User: The target is a nuclear transport factor 2 family protein from Geovibrionaceae.

Target sequence: MTETLTPSEIIQFRAECYRNLDGRGVFSLYSERSELCRFFSEESFHDHFSRQTAGSTHAGVKIVSEQCKGGLAEVKYIEYIHEGALLVSYYSKTALVTEDGQWKILRESREMRKNAITT

Starting nanobody, numbered sequentially along the chain: QLQLVESGGGLVQAGGSLRLSCTASGRPPAMGWFRQGPGKEREFVASIIWFLGKTYYADSVKGRFTISRDNAKNTLYLQMNSLKSEDTAVYYCAKPRSPLSLLKGPSPDDVDVWGKGTRVTVSS

Modelled complex:
């Protein structure tokens, strides 16, 4: 029996892969139709990921909402990232599609929270 | 580079129990156990998604084996109860290439990093 992850669980997985410096894991969560998969192969993303993560680390996510309609989903979440000595948060939004019975990331956007201090 | 080191293998009589450990140098979000019996291909045994608490088992071990983790020690465990002679194998800790592959009956080709293995022999 095959089990699947929910859209929100995919977002949480992505954060955990980043936190553990698992570039192949990150790549595997993306739809073949995403810009990431059209621009990178698994190996080229692995190499890129290794160079790009210096100086910042993923600190987690807080899921705000998940909406599914047919084979499409949207997750809104707050994303926390250490950028040098600062903890920065973002409003993040991810669109997902199903591929072979599993949710995969299609598009994503984020913007830094204005005056985003977790108080 | 992630490194995986298994321990806890040994000789045990049928019906007995044994606990395997795998210490990881990192904390990949999903990990699993595979095994290779004499003259056989490596086969999936069990897997876990650390932060979701989701576990998966091959039908041949379901109800007898339990996968778990200790976050503080960064250690993956496999508790093996009611052991049978068919369980005789080298057991491998594994990190999958895609964490999603562990949800659909993974093969050895889905593994990114293998441990060196620990031998379990079940005598009748």
């Amino acid at each position: 029996m095959t089990e699947t992850l929910t859209p929100s669980e995919i977002i949480q997985f992505r954060a955990e892969c980043y936190r553990n410096l698992d570039g192949r894991g990150v790549f595997s969560l993306y739809s073949e139709r995403s810009e990431l998969c059209r621009f990178f192969s698994e190996e080229s993303f692995h190499d890129h990921f290794s160079r790009q993560t210096a100086g910042s680390t993923h600190a987690g996510v807080k899921i705000v909402s998940e909406q599914c309609k047919g084979g499409l989903a949207e997750v809104k979440y707050i994303e926390y990232i250490h950028e040098g000595a600062l903890l920065v948060s973002y409003y993040s939004k991810t669109a997902l599609v199903t591929e072979d019975g599993q949710w995969k990331i299609l598009r994503e956007s984020r913007e830094m929270r204005k005056n985003a201090i977790t108080t | 580079q992630l490194q995986l080191v298994e321990s806890g293998g040994g000789l045990v009589q049928a019906g007995g129990s044994l606990r395997l450990s795998c210490t990881a140098s990192g904390r990949p979000p999903a990990m699993g156990w595979f095994r290779q019996g004499p003259g056989k291909e490596r086969e999936f045994v069990a897997s876990i998604i650390w932060f979701l608490g989701k576990t998966y088992y091959a039908d041949s071990v379901k109800g007898r084996f339990t996968i778990s983790r200790d976050n503080a020690k960064n250690t993956l465990y496999l508790q093996m109860n009611s052991l049978k002679s068919e369980d005789t194998a080298v057991y491998y800790c594994a990190k999958p290439r895609s964490p999603l592959s562990l949800l659909k009956g993974p093969s050895p080709d889905d593994v990114d990093v293998w441990g060196k293995g620990t031998r379990v022999t079940v005598s009748s």

Reply: Every structure and binding effect discussed here is a computed prediction, not a measurement.

User: In the first trial, what does I49L/Y56L do to the nanobody?

Reply: Binder I49 rests against target F13, and Y56 against target E3. The variant ranks lower than the starting design, which remains the parent. It has no reliable modeled pose, so the contacts cannot say which substitution is responsible.

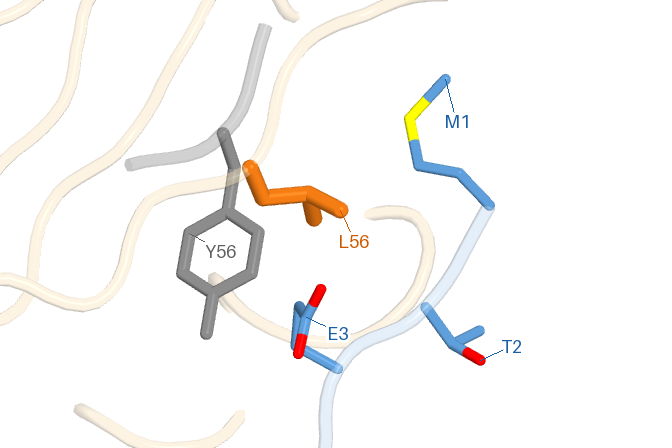
Y56L near target M1, T2 and E3, with the old side chain gray, the new one orange and target residues blue. In every panel, a dashed line is a polar contact in that particular model; the text goes by what most predictions agree on, which may be fewer bonds.

User: What about F51S/L102I?

Reply: Binder F51 lies across target Q12, F13 and E16, while L102 has no consistent partner. Predicted affinity is about unchanged, and the parent stays. S51 keeps only target E16, I102 grazes target M1, and binder A30 loses target F13. The aromatic ring at 51 therefore seems dispensable.

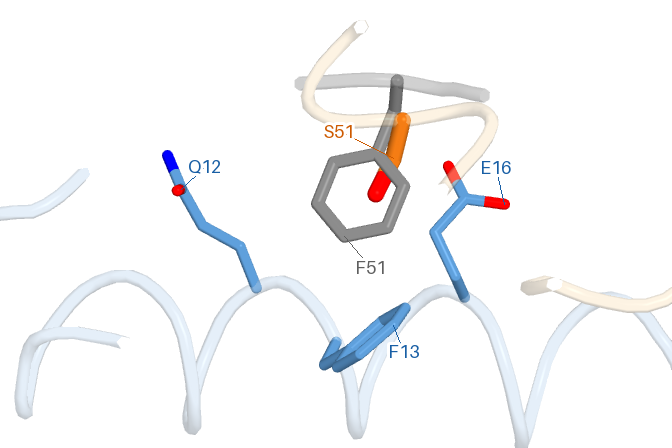
F51S beside target Q12, F13 and E16.

User: And R27L/F51Y?

Reply: Binder R27 makes a backbone hydrogen bond to target N20 and sits near the similarly charged R19, while F51 covers target Q12, F13 and E16. This pair is predicted to bind worse. No dependable pose emerges, so whether the lost arginine or the added hydroxyl matters more is unclear.

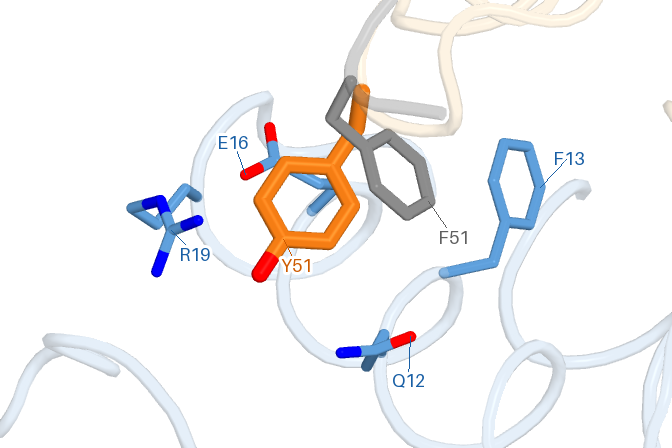
F51Y with target Q12, F13, E16 and R19.

User: How does P29Q/R97D fare?

Reply: Binder P29 nestles against target F13, E16 and C17. Binder R97 forms a salt bridge with target E42, close to target R24. Predicted affinity decreases, and the pose is uncertain. Aspartate may repel E42, or polar glutamine may suit the F13 patch poorly.

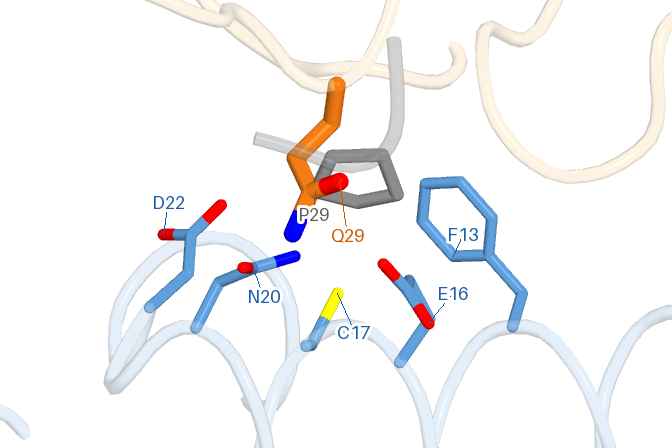
P29Q among target F13, E16, C17, N20 and D22.

User: What happens with R27G/P29K/K104Y?

Reply: Binder R27 bonds to target N20, P29 sits on target F13, E16 and C17, and binder K104 touches target T2. The variant is far less likely to bind, by the model. It cannot be placed reliably. A charge against F13, or a loop loosened by glycine, could contribute.

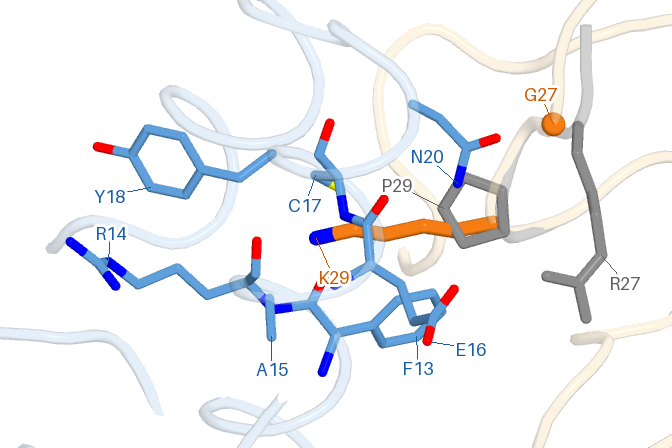
P29K and R27G laid onto the parent's pose, near target F13, E16, C17 and N20.

User: What about A30L/F51V?

Reply: Both binder A30 and F51 touch target F13, and F51 also reaches Q12 and E16. Predicted affinity increases, making this the new parent. L30 keeps target F13, whereas V51 touches only E16. Binder P29, L52 and P99 gain target D22, Q12 and L5 respectively, while Y56 loses target E3 and L103 loses target L5. Redistributing hydrophobic bulk may seat the loops better, though neither substitution is tested alone.

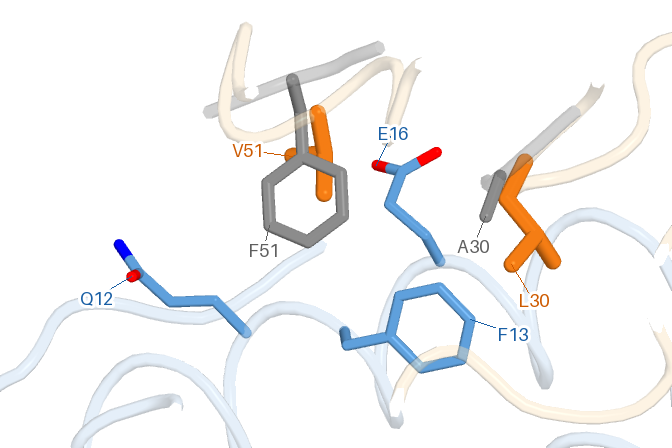
F51V and A30L beside target Q12, F13 and E16.

User: How does V51S/K54R compare?

Reply: Binder V51 contacts target E16, and K54 forms a salt bridge with target E9. The variant ranks far lower, with no trustworthy pose. Serine at 51 is tolerated in an earlier trial, which casts suspicion on K54R, although the parent differs here.

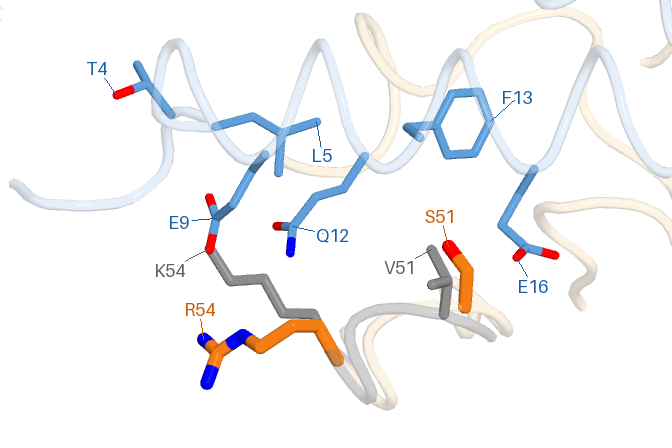
K54R and V51S laid onto the parent's pose, near target T4, L5, E9 and E16.

User: And L52Y/K104S?

Reply: Binder L52 leans on target E9 and Q12, while binder K104 only brushes target D100 and Q102. The pair is predicted to bind worse. Y52 keeps both partners and adds hydrogen bonds to Q12 and the E9 backbone, while S104 has no lasting contact. These contacts do not readily explain the decline.

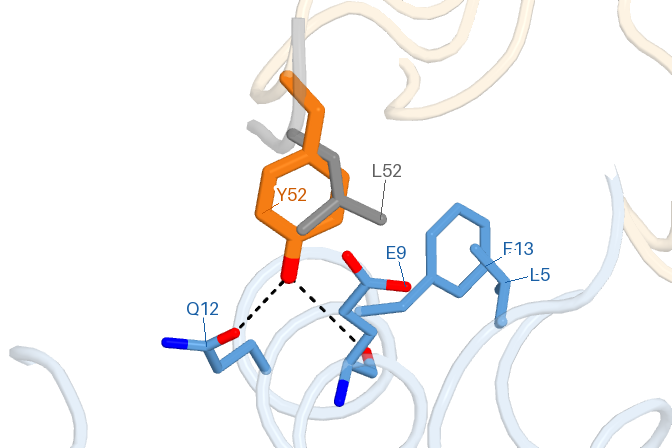
L52Y with target L5, E9, Q12 and F13.

User: What does P99D/S101N do?

Reply: Binder P99 sits against target L5, F13 and L29, and binder S101 has no regular contact. This variant ranks higher and becomes the parent. D99 just grazes target S28, and N101 finds no steady partner. Elsewhere, binder K54 gains a hydrogen bond to the target T4 backbone, S98 switches its hydrogen bond from target S28 to D22, and L100 reaches target I10. Binder P29 loses target D22, and L30 loses target F13. The benefit seems indirect, perhaps from the loop settling differently.

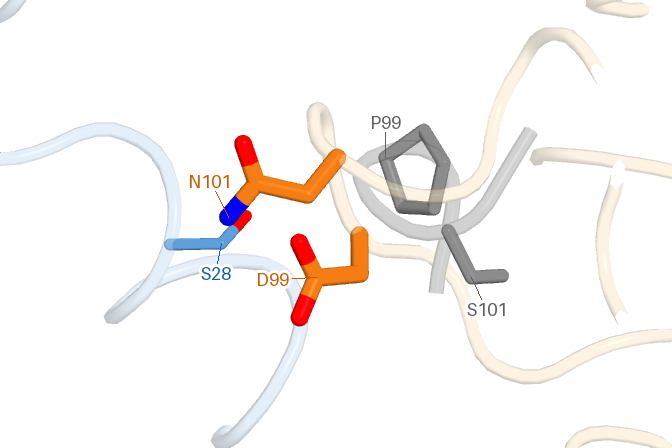
P99D and S101N near target S28, with the old binder laid onto the new pose.

User: What about L30P/K54R?

Reply: Binder L30 now lacks a steady contact, while K54 pairs with target E9 and bonds to the T4 backbone. Predicted affinity decreases sharply. R54 forms salt bridges with target E3 and E9, but the pose shifts: binder R27 loses target N20, and P29 loses target F13 and E16. Proline may distort that loop, though K54R now appears in two large declines.

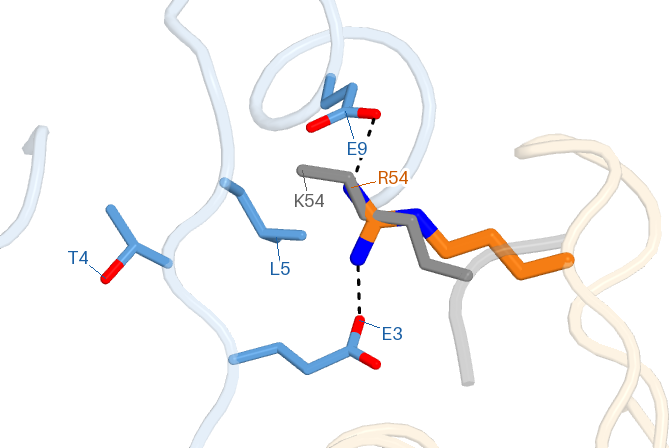
K54R beside target E3, T4, L5 and E9.

User: How does R27Y/R97E/D99E fare?

Reply: Binder R27 makes backbone hydrogen bonds to target R19 and N20, while R97 and D99 lightly touch target E42 and S28 respectively. By the model, the variant is much less likely to bind. Y27 keeps only the N20 bond, E97 brushes target R24, and E99 lies against target R24 and S28, close to E42. Extra negative charge near E42 may be repelled.

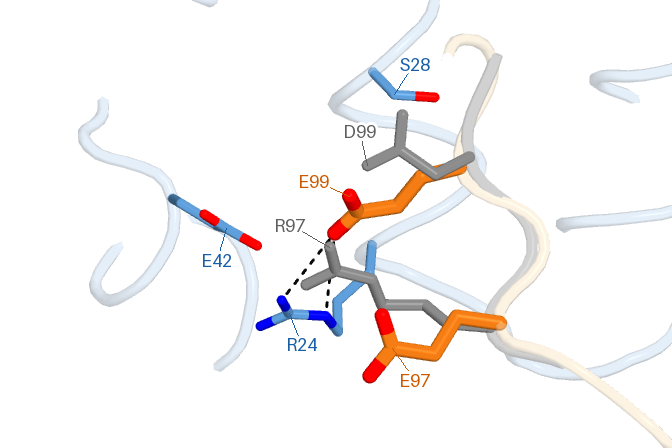
D99E and R97E with target R24, S28 and E42.

User: And L100Y/L103N?

Reply: Binder L100 fits among target L5, I10, L29, Q102 and K104, and binder L103 touches target L5. The variant ranks lower. Y100 retains just L5 and L29, while N103 skims target T2, D100 and Q102. This largely hydrophobic patch probably suits leucines better than a bulky ring and a polar amide.

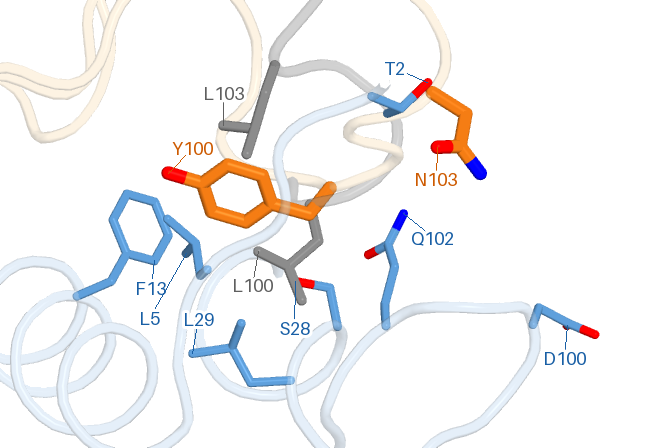
L100Y and L103N near target T2, L5, L29, D100 and Q102.

User: What happens with R27S/L103V?

Reply: Binder R27 has backbone bonds to target R19 and N20, and L103 rests on target L5. Predicted affinity decreases. S27 bonds only to R19, and V103 makes no stable contact. Binder K54 also loses target T4, and L100 loses target I10 and Q102. The shorter side chains may leave the interface less well supported.

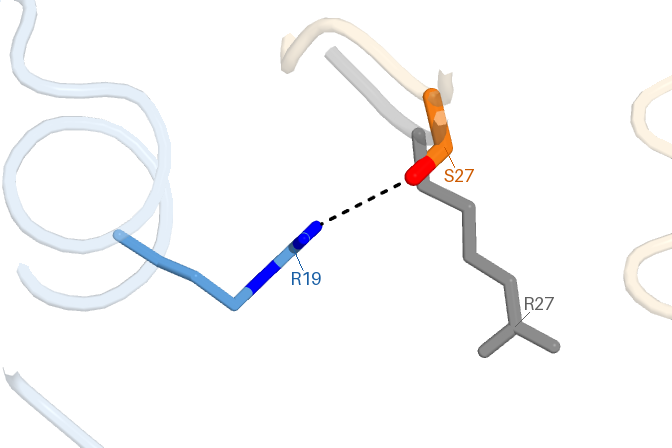
R27S beside target R19.

User: What about I49L/L100R?

Reply: Binder I49 touches target L5 and F13, and L100 occupies the patch around target L5, I10 and L29. This design is predicted to bind worse. L49 preserves both contacts, but R100 holds none of leucine's. The likelier cause is arginine's poor match to a hydrophobic site.

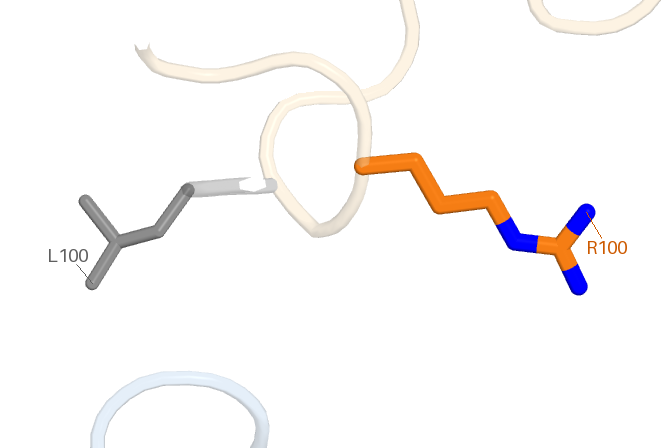
L100R, with the old binder laid onto the new pose and no target residue close enough to draw.

User: How does P29S/K104R compare?

Reply: Binder P29 contacts target F13, E16, C17 and N20, and binder K104 forms a salt bridge with target E3. The variant ranks lower than the parent. S29 keeps F13 and hydrogen bonds to N20, while R104 has no steady partner. Lost packing and the lost E3 bridge may outweigh a new salt bridge from binder R27 to target E16.

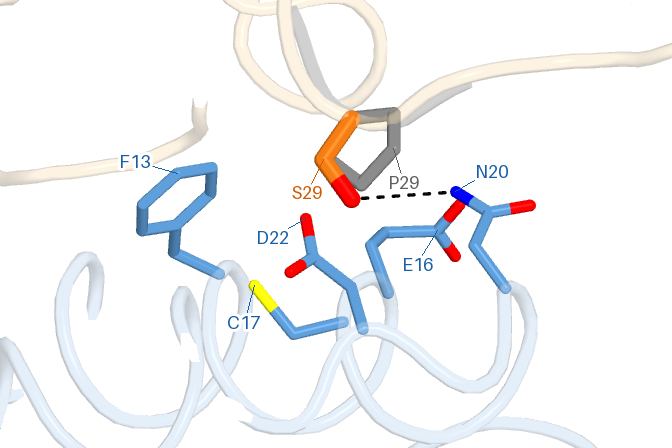
P29S among target F13, E16, C17, N20 and D22.

User: How does R27D/P28Q/L52H fare?

Reply: Binder R27 makes backbone bonds to target R19 and N20, P28 grazes target N20, and L52 leans on target E9 and Q12. The variant is predicted to bind far worse. Its pose is unresolved, so any reason is tentative: aspartate may repel target E16, or losing proline may loosen the loop.

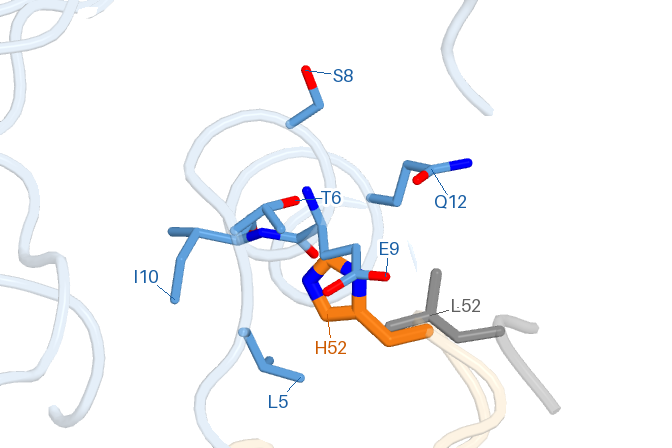
L52H laid onto the parent's pose, near target L5, E9, I10 and Q12.

User: And P29V/G105Q/D110R?

Reply: Binder P29 rests on target F13, E16, C17 and N20, whereas G105 and D110 make no consistent contact. Predicted affinity increases, and all three substitutions pass into the parent. V29 keeps proline's partners, and Q105 and R110 still have none. Binder L100 gains target S28, N101 hydrogen bonds to target K104, and L103 reaches target F13. Valine plausibly preserves nonpolar packing while the other changes adjust the long loop, but their shares cannot be separated.

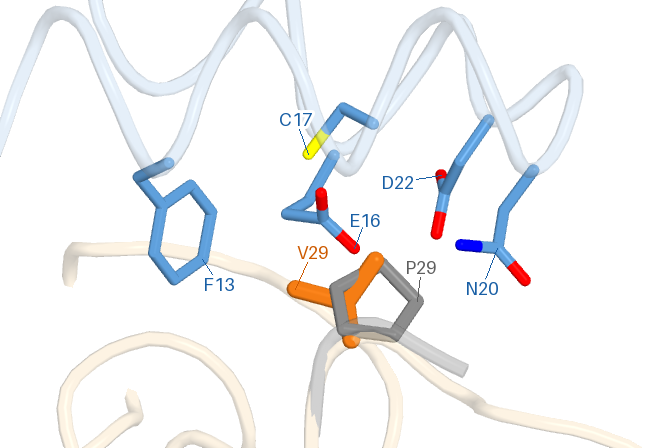
P29V among target F13, E16, C17, N20 and D22.

User: What does V29S/K104R do?

Reply: Binder V29 lies against target F13, E16, C17 and N20, and binder K104 only skims target E3. The variant ranks lower, so the parent stays. S29 keeps F13 and E16 and hydrogen bonds to target D22, but gives up C17 and N20. R104 has no lasting partner, and binder L103 loses target F13. Serine again seems to cover this patch less well, though both serine trials also carry K104R.

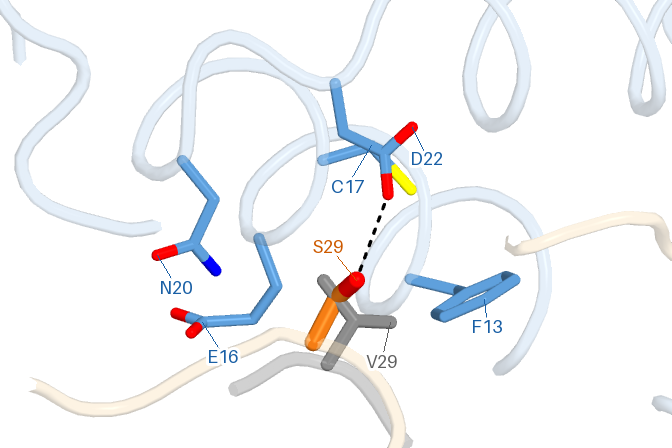
V29S among target F13, E16, C17, N20 and D22.

User: Which design is best overall, and what does this target want from a binder?

Reply: The last parent, carrying P29V/A30L/F51V/P99D/S101N/G105Q/D110R, ranks far higher than the start and has a confidently modeled interface.

Final sequence: QLQLVESGGGLVQAGGSLRLSCTASGRPVLMGWFRQGPGKEREFVASIIWVLGKTYYADSVKGRFTISRDNAKNTLYLQMNSLKSEDTAVYYCAKPRSDLNLLKQPSPDRVDVWGKGTRVTVSS

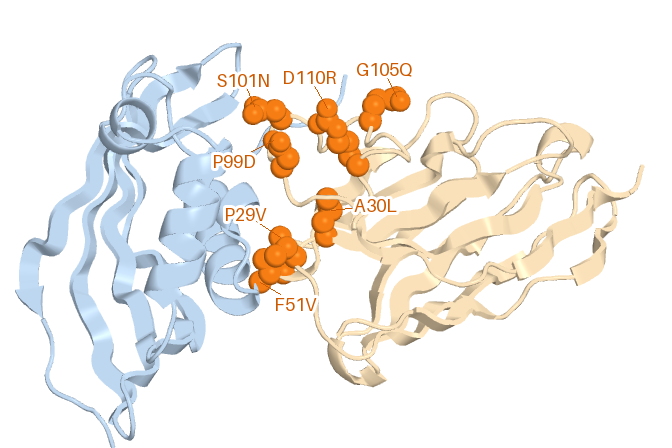
The final complex, with the target pale blue, the binder pale orange and side chains that differ from the start as orange spheres.

The predictions favor aliphatic side chains over the target's L5 and F13 surface. Binder V29 covers target F13 and C17, binder I49 and L103 each span target L5 and F13, and binder L100 fits among target L5, I10 and L29. Alongside, valine suffices at binder 51, and leucine suits 52.

Around this core, they favor complementary polar contacts: binder R27, K54, K95 and R97 form salt bridges with target E16, E9, D22 and E42 respectively, while binder S98 and N101 hydrogen bond to target D22 and K104.

Because substitutions come in groups, individual blame is uncertain. Still, the predictions argue against replacing binder R27, and against polar residues at 29, aromatic rings at 52, arginine at 54, acids at 97, and giving up the leucines at 100 and 103.